# Substitutions in a nanobody against a DUF6176 family protein

The target was a DUF6176 family protein from Lactobacillaceae.

Target sequence: MLELEGFPIFSNKIEKAKDWMAFLKTNQKAVNRTLINENMVSEQIFSLTINNTFYLCWYSQQTKPSQPVQQSTDPVDIKHVQFWNECVDNSKPTLKFKLENSFTPT

Starting nanobody, numbered sequentially along the chain: QVQLQESGGGLVQAGGSLRLSCAASGTLSDIKHLGWYRQAPGKQREWVAGILSSGTTIYADFVKGRFTISRDNAKNTVFLQMNSLKPEDTAVYYCNRLPTKGDSELLPWGKGTQVTVSS

This is the structural model for those sequences.
Amino acid sequence: MLELEGFPIFSNKIEKAKDWMAFLKTNQKAVNRTLINENMVSEQIFSLTINNTFYLCWYSQQTKPSQPVQQSTDPVDIKHVQFWNECVDNSKPTLKFKLENSFTPT
Amino acid sequence: QVQLQESGGGLVQAGGSLRLSCAASGTLSDIKHLGWYRQAPGKQREWVAGILSSGTTIYADFVKGRFTISRDNAKNTVFLQMNSLKPEDTAVYYCNRLPTKGDSELLPWGKGTQVTVSS
Repeated sequence: MLELEGFPIFSNKIEKAKDWMAFLKTNQKAVNRTLINENMVSEQIFSLTINNTFYLCWYSQQTKPSQPVQQSTDPVDIKHVQFWNECVDNSKPTLKFKLENSFTPT
Repeated sequence: QVQLQESGGGLVQAGGSLRLSCAASGTLSDIKHLGWYRQAPGKQREWVAGILSSGTTIYADFVKGRFTISRDNAKNTVFLQMNSLKPEDTAVYYCNRLPTKGDSELLPWGKGTQVTVSS
């Protein structure tokens, strides 16, 4: 299952969003552990700016439907939720993508 | 669907305290994560505080230990205790779900409750 969605960042929180990305990179082992618990094969995060709005875009692949339970006590997850709520501008539409084709040479 | 209604705002002098309440029309325990938000005139709505289903609390940097979020499922209520209030805290305060990765949908916003902090 492939998902791609872009989330708009408050214009005054772009530096905080960069701190967020650095935090995830520094804590890669803990992040990878949480992905395994969520049945994730991979997750990539991209950034772009459109019409002066900065976006962080999650591209993810799951082996089966994601588990509904989040690891709310994991320090990495707690910090990730804090960054998300501080940075993501919920007043603007997300970038939504329709999967048109998927090809796997197997 | 759970509907949320805010109350407890008012006019207070700087350094004062207020306790905001958020009443739920459904079972509050069905909502995993809850948060408080605020919107000042001419500003975008911003996140203030969150409480996770585990009971863990998280706060925006500007709170700096002045606010405490809590929930009482028996009373179907979420609270925000605000201490050491500053004029910069003047805003309409709202409660809602706290979005997380893979669970980003919000409930319809309530009317909010006005907090005014005079200098």

All structures, and every verdict on whether binding rose, fell or held steady, came from computation rather than measurement.

## T56I and T100S

The first mutant combined T56I in the binder's CDR2 with T100S in CDR3. T56 had rested against target I78, and T100 against target V81.

The modeled complex suggested that the pair tightened binding relative to the starting design, and it became the current lead. I56 reached target T73 as well as I78, plausibly because isoleucine offered more nonpolar surface. S100 lay against target Q70 and W84, and both it and the backbone of binder L98 hydrogen-bonded to Q70. Either substitution could have supplied the gain.

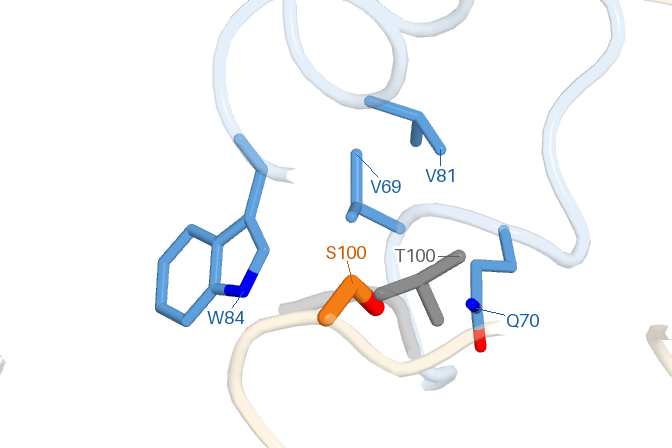
T100S beside target V69, Q70, V81 and W84, with the old side chain in gray, the new one in orange and target residues in blue. The close-ups each come from a single predicted structure, whose polar contacts are dashed; some don't hold up in repeat predictions, and the text doesn't count them.

## L52F and Y59S

L52F and Y59S both lay in CDR2. In the current lead, L52 touched target Q70, and Y59 hydrogen-bonded through its backbone to target Q82.

My guess from the predictions was that these substitutions strengthened binding, and both were carried forward. F52 settled against target I78 and V81, nonpolar helix residues well suited to an aromatic ring, and binder L98 gained contact with V81. S59 kept the backbone bond. Fuller coverage of the helix was a likely reason, although the two substitutions were not separated.

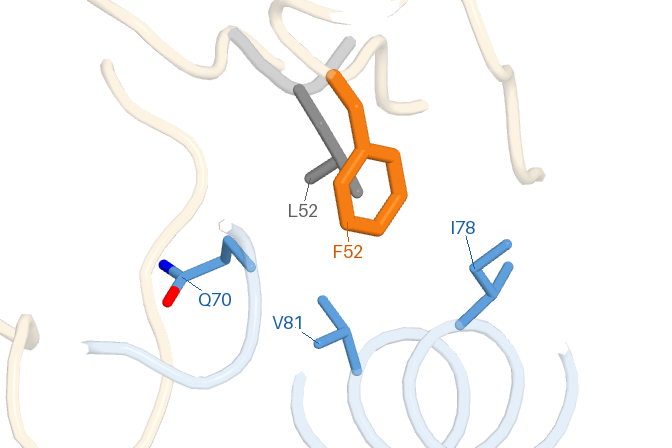
L52F with target Q70, I78 and V81.

## S59A and S100N

This mutant paired S59A in CDR2 with S100N in CDR3. S59 made the backbone bond to target Q82, while S100 by now only grazed target V81 and W84.

As modeled, the pair left the binder about as sticky toward the target as before, so the current lead stayed. A59 preserved the bond, which needed no side-chain hydroxyl, and N100 merely brushed V81. Neither original side chain appeared to have contributed much directly.

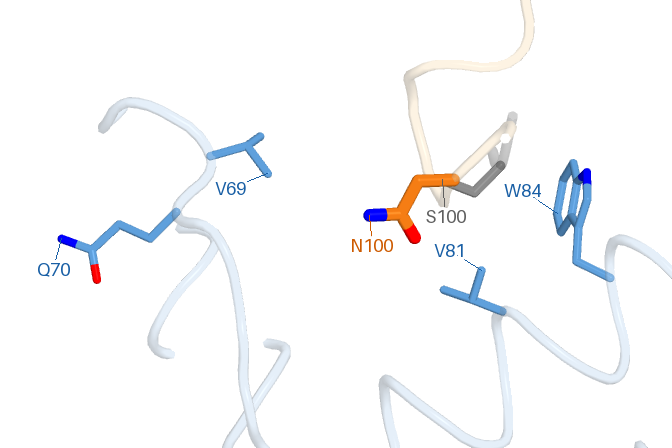
S100N with target V69, Q70, V81 and W84.

## I56F and K101W

I56F in CDR2 and K101W in CDR3 introduced aromatic rings. I56 had covered target T73 and I78, and K101 had lain along target F7, W58 and W84.

The modeling suggested that the pair greatly loosened binding compared with the current lead, and it was dropped. The mutant could not be placed reliably, so no new contacts could be read. The rings may have been too bulky, or the lysine's charge may have been missed.

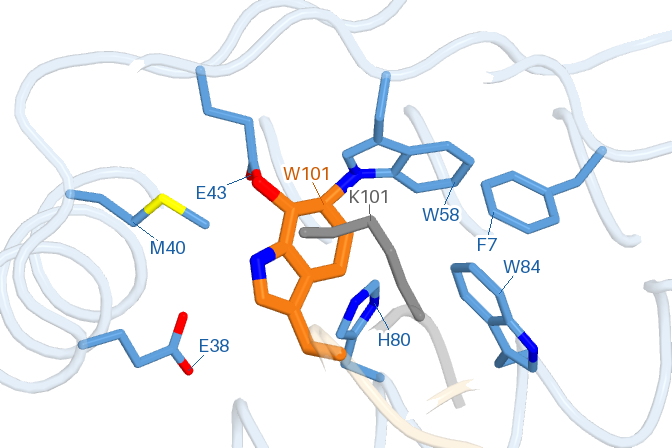
K101W with target F7, E38, M40, E43, W58, H80 and W84.

## P99Y and K101L

P99Y and K101L both altered CDR3. P99 had touched target N85 and bonded to it through the backbone, and K101 had contacted target F7, W58 and W84.

My reading of the prediction was that the pair weakened binding, and neither substitution was kept. Y99 retained the backbone bond and met target W84 and N90, while L101 touched the same aromatics as lysine had. These contacts did not explain the decline. Charge may have mattered, since K101 had formed salt bridges with target E38 and E43 in the starting design.

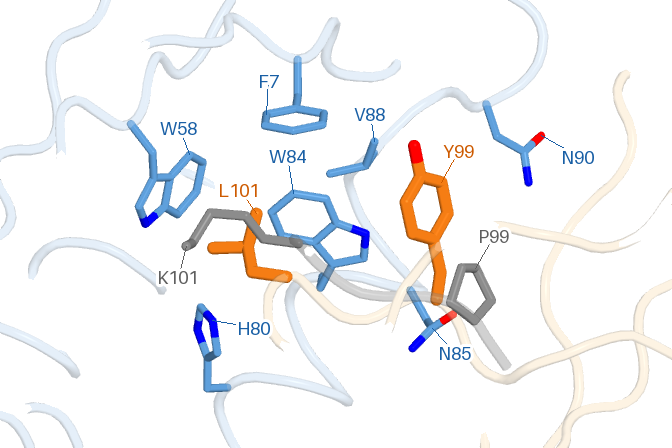
P99Y and K101L with target F7, W58, W84, N85 and N90.

## S100I and K101N

S100I and K101N changed neighboring CDR3 residues. S100 had made only glancing contact with target V81 and W84, and K101 had rested on target F7, W58 and W84.

The pair made the binder less sticky in the prediction, and the current lead stood. I100 touched target V69, Q70 and V81. N101 hydrogen-bonded to target H80 but gave up the aromatic contacts. A short, neutral amide was probably a poor replacement for lysine's long chain, though I100 could have shared the blame.

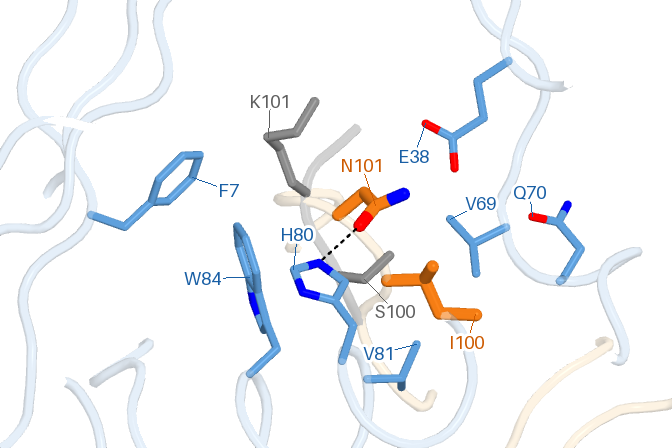
S100I and K101N with target F7, V69, Q70, H80, V81 and W84.

## I56T and S100T

I56T and S100T restored the starting threonines in CDR2 and CDR3. I56 had spanned target T73 and I78, while S100 skimmed target V81 and W84.

The modeled complex pointed to looser binding than the current lead's, so the reversions were discarded. T56 touched I78 but no longer T73, and T100 returned to V81. This agreed with the first mutant and suggested that isoleucine's reach was useful, without isolating it.

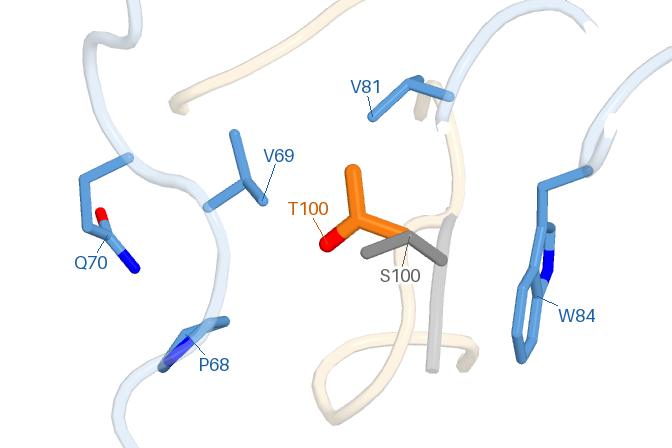
S100T with target P68, V69, Q70, V81 and W84.

## I56L and D103E

I56L in CDR2 came with D103E in CDR3. I56 had contacted target T73 and I78, whereas D103 had no consistent partner on the target.

My guess, going by the computation, was that these substitutions weakened binding, and they were set aside. L56 kept both contacts and E103 reached target P68, but binder F52 lost touch with target I78. Leucine's different branching may have disturbed the neighboring ring, although an effect of E103 could not be excluded.

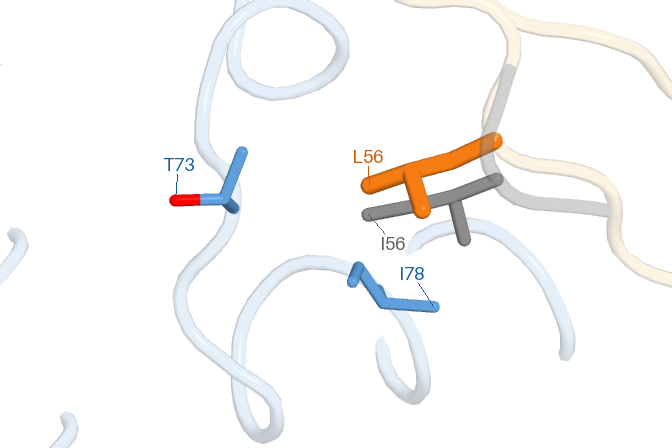
I56L with target T73 and I78.

## H33Y and P99S

This mutant joined H33Y in CDR1 with P99S in CDR3. H33 had just brushed target Q70, and P99 had leaned on target N85 and made a backbone bond to it.

The pair was predicted to leave the binder less sticky, and the current lead was retained. Y33 met Q70 and hydrogen-bonded to N85. S99 moved its backbone bond to target W84 and also bonded to target N90. Binder K32 gained target Q71, while binder L98 traded N85 for Q70. The new contacts may not have repaid this rearrangement around N85.

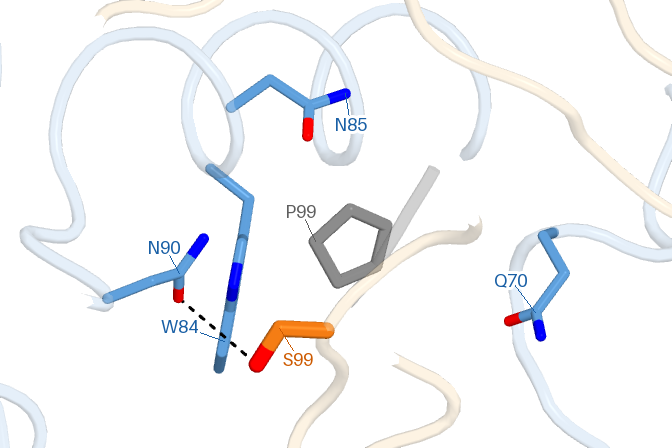
P99S with target Q70, W84, N85 and N90.

## L98I and P99G

L98I and P99G sat side by side in CDR3. L98 had pressed against target V81 and N85, and P99 had both touched N85 and bonded to it through the backbone.

The model suggested that the pair tightened binding, and this mutant became the current lead. I98 only grazed V81 and N85, and G99 kept just the backbone bond. Thinner contacts did not account for an improvement. Glycine's flexibility may have let the loop seat more comfortably, but its effect was not separated from that of I98.

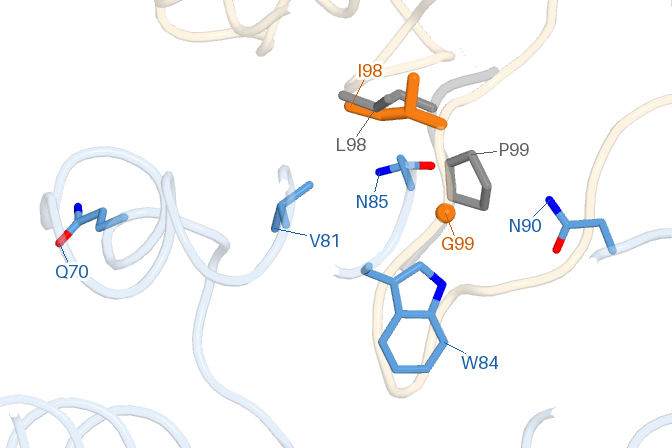
L98I and P99G with target Q70, V81, W84, N85 and N90.

## K32L and S59T

K32L in CDR1 accompanied S59T in CDR2. K32 had no lasting target contact, and S59 made the backbone bond to target Q82.

I took the prediction to mean that binding was greatly weakened, and the pair was dropped. No dependable binding arrangement emerged. The old contacts offered no explanation, though an effect on the nanobody's own loop shapes was conceivable.

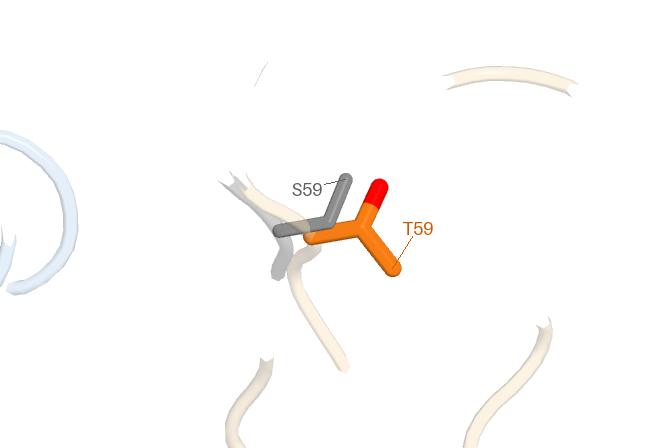
S59T laid onto the earlier design's pose, with no target residue near enough to be drawn.

## I58N and G99K

I58N lay in CDR2 and G99K in CDR3. I58 had covered target V81 and Q82, and the G99 backbone had bonded to target N85.

In the model, the pair rendered the binder far less sticky than the current lead, which stayed in place. N58 exchanged its packing for a hydrogen bond to the backbone of target I78, and K99 bonded through its own backbone to target W84 instead of N85. Binder D61 gained a bond to target Q82, and binder K101 touched target F7. Losing nonpolar cover over V81 and losing the N85 bond were both plausible costs.

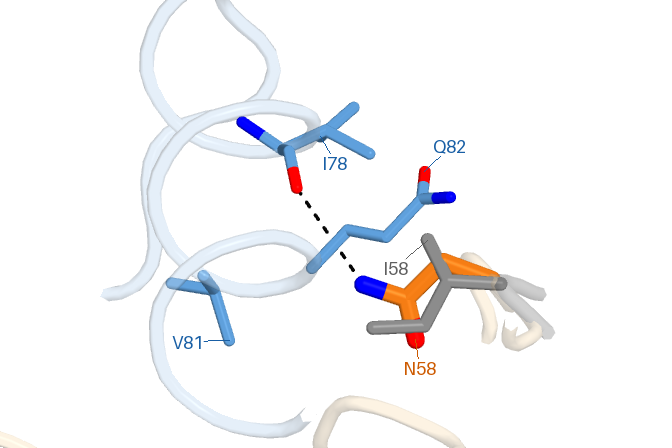
I58N with target I78, V81 and Q82.

## F52R and K101L

F52R in CDR2 was combined with K101L in CDR3. F52 had rested on target I78 and V81. In the current lead, K101 formed salt bridges with target E3 and E43, hydrogen-bonded to target S60, and lay against target W58 and W84.

The modeling indicated much looser binding, and neither substitution was kept. The mutant found no trustworthy placement. Both changes looked chemically mismatched, since arginine brought charge to a nonpolar patch and leucine removed it from an acidic site.

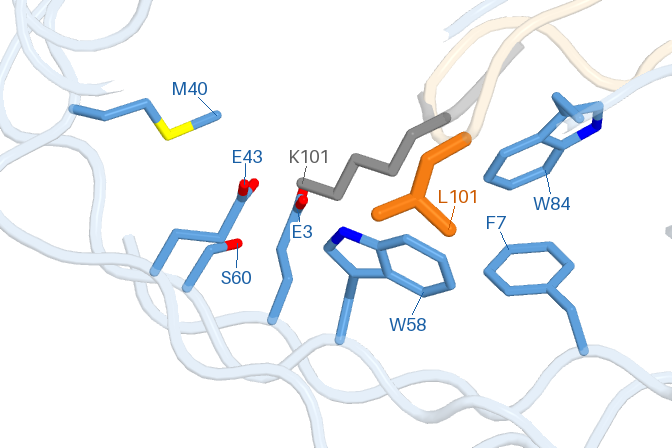
K101L laid onto the earlier design's pose, with target E3, F7, E43, W58, S60 and W84.

## S59N and G99L

S59N in CDR2 and G99L in CDR3 changed residues that bonded through their backbones, to target Q82 and N85 respectively.

My guess from the modeling was that the pair weakened binding severely, so the current lead remained. The complex was too uncertain to show new contacts. Leucine may have restricted a loop shape that glycine allowed, but N59 could also have been responsible.

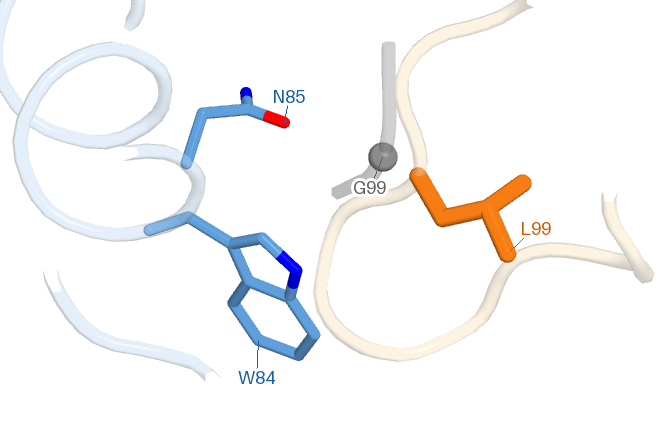
G99L laid onto the earlier design's pose, with target W84 and N85.

## S59Y and G99D

S59Y restored the starting tyrosine in CDR2, alongside G99D in CDR3. The S59 backbone had bonded to target Q82, and that of G99 to target N85.

The binder was computed to be less sticky with these substitutions, and they were not adopted. Both backbone bonds survived, and D99 touched and hydrogen-bonded to target W84. Binder K101 gained a salt bridge with target E38 but left target W58, and binder L106 lost target N90. The added side chain at 99 may have shifted CDR3.

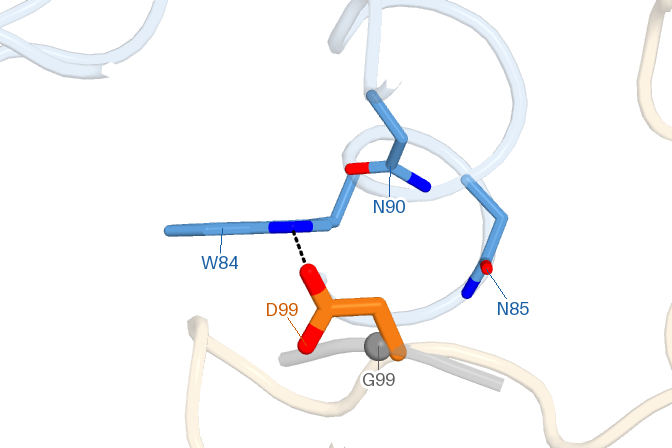
G99D with target W84, N85 and N90.

## F52Y and S54R

F52Y and S54R both altered CDR2. F52 had covered target I78 and V81, and S54 had lightly touched target T73.

The modeled complex suggested far looser binding, and the current lead was kept. The nanobody adopted a different pose, with Y52 against target M1 and P65 and hydrogen-bonded to the backbone of target S66. R54 found no stable partner. The hydroxyl may have suited the nonpolar patch poorly, or the arginine may have hindered the original approach.

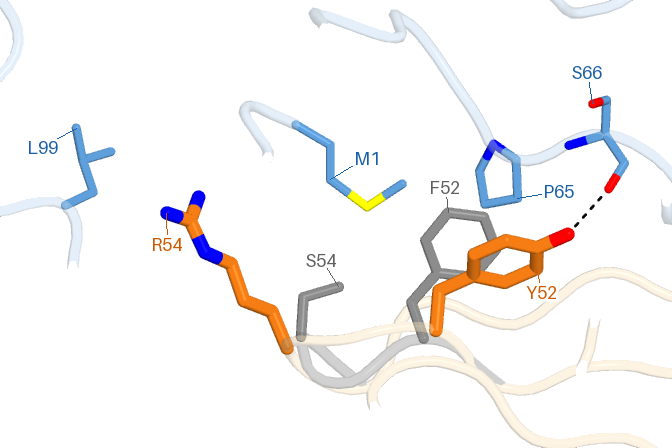
F52Y and S54R with target M1, P65, S66 and L99, with the old binder laid onto the new pose.

## What the predictions favored

The best design carried L52F, T56I, Y59S, L98I, P99G and T100S. Its predicted binding was far better than that of the start, and its modeled interface was moderately confident.

Final sequence: QVQLQESGGGLVQAGGSLRLSCAASGTLSDIKHLGWYRQAPGKQREWVAGIFSSGITISADFVKGRFTISRDNAKNTVFLQMNSLKPEDTAVYYCNRIGSKGDSELLPWGKGTQVTVSS

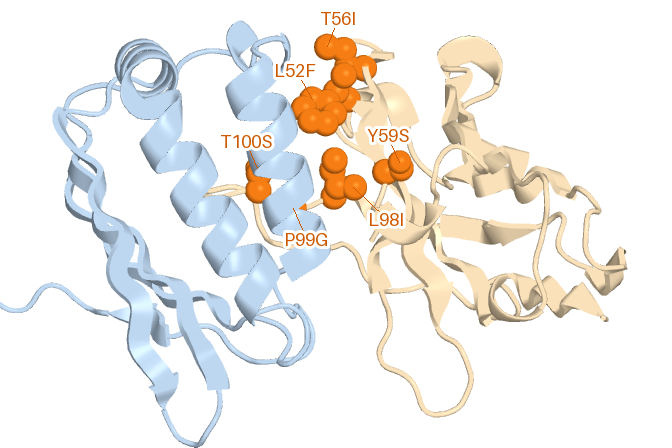
The whole final complex, with the target in pale blue, the binder in pale orange and side chains differing from the start as orange spheres.

The predictions favored nonpolar CDR2 side chains over the target's helical surface: F52 on I78 and V81, I56 on T73 and I78, and I58 on V81 and Q82. In CDR3 they favored lysine at 101, whose long chain met target W58 and W84 while its charged tip reached target E3, E43 and S60. Binder positions 59 and 99 bonded through their backbones to target Q82 and N85, and did best with serine or alanine at 59 and glycine at 99. Position 100 appeared to need no more than a small polar residue.

Several contacts came from binder residues that were never varied. W47 lay against target Q82, N85 and E86, Q44 against target F10, A60 against target E86, and L106 against target N90. Binder D61 formed a salt bridge with target K16 and a backbone bond to target E86, despite sitting near that residue's like charge.

Because substitutions always came in pairs, these preferences remained inferences. The predictions argued against polar or charged replacements at binder positions 52 and 58, replacing I56 or K101, and adding a side chain at 99. Extra contacts were a poor guide, especially when established ones were displaced.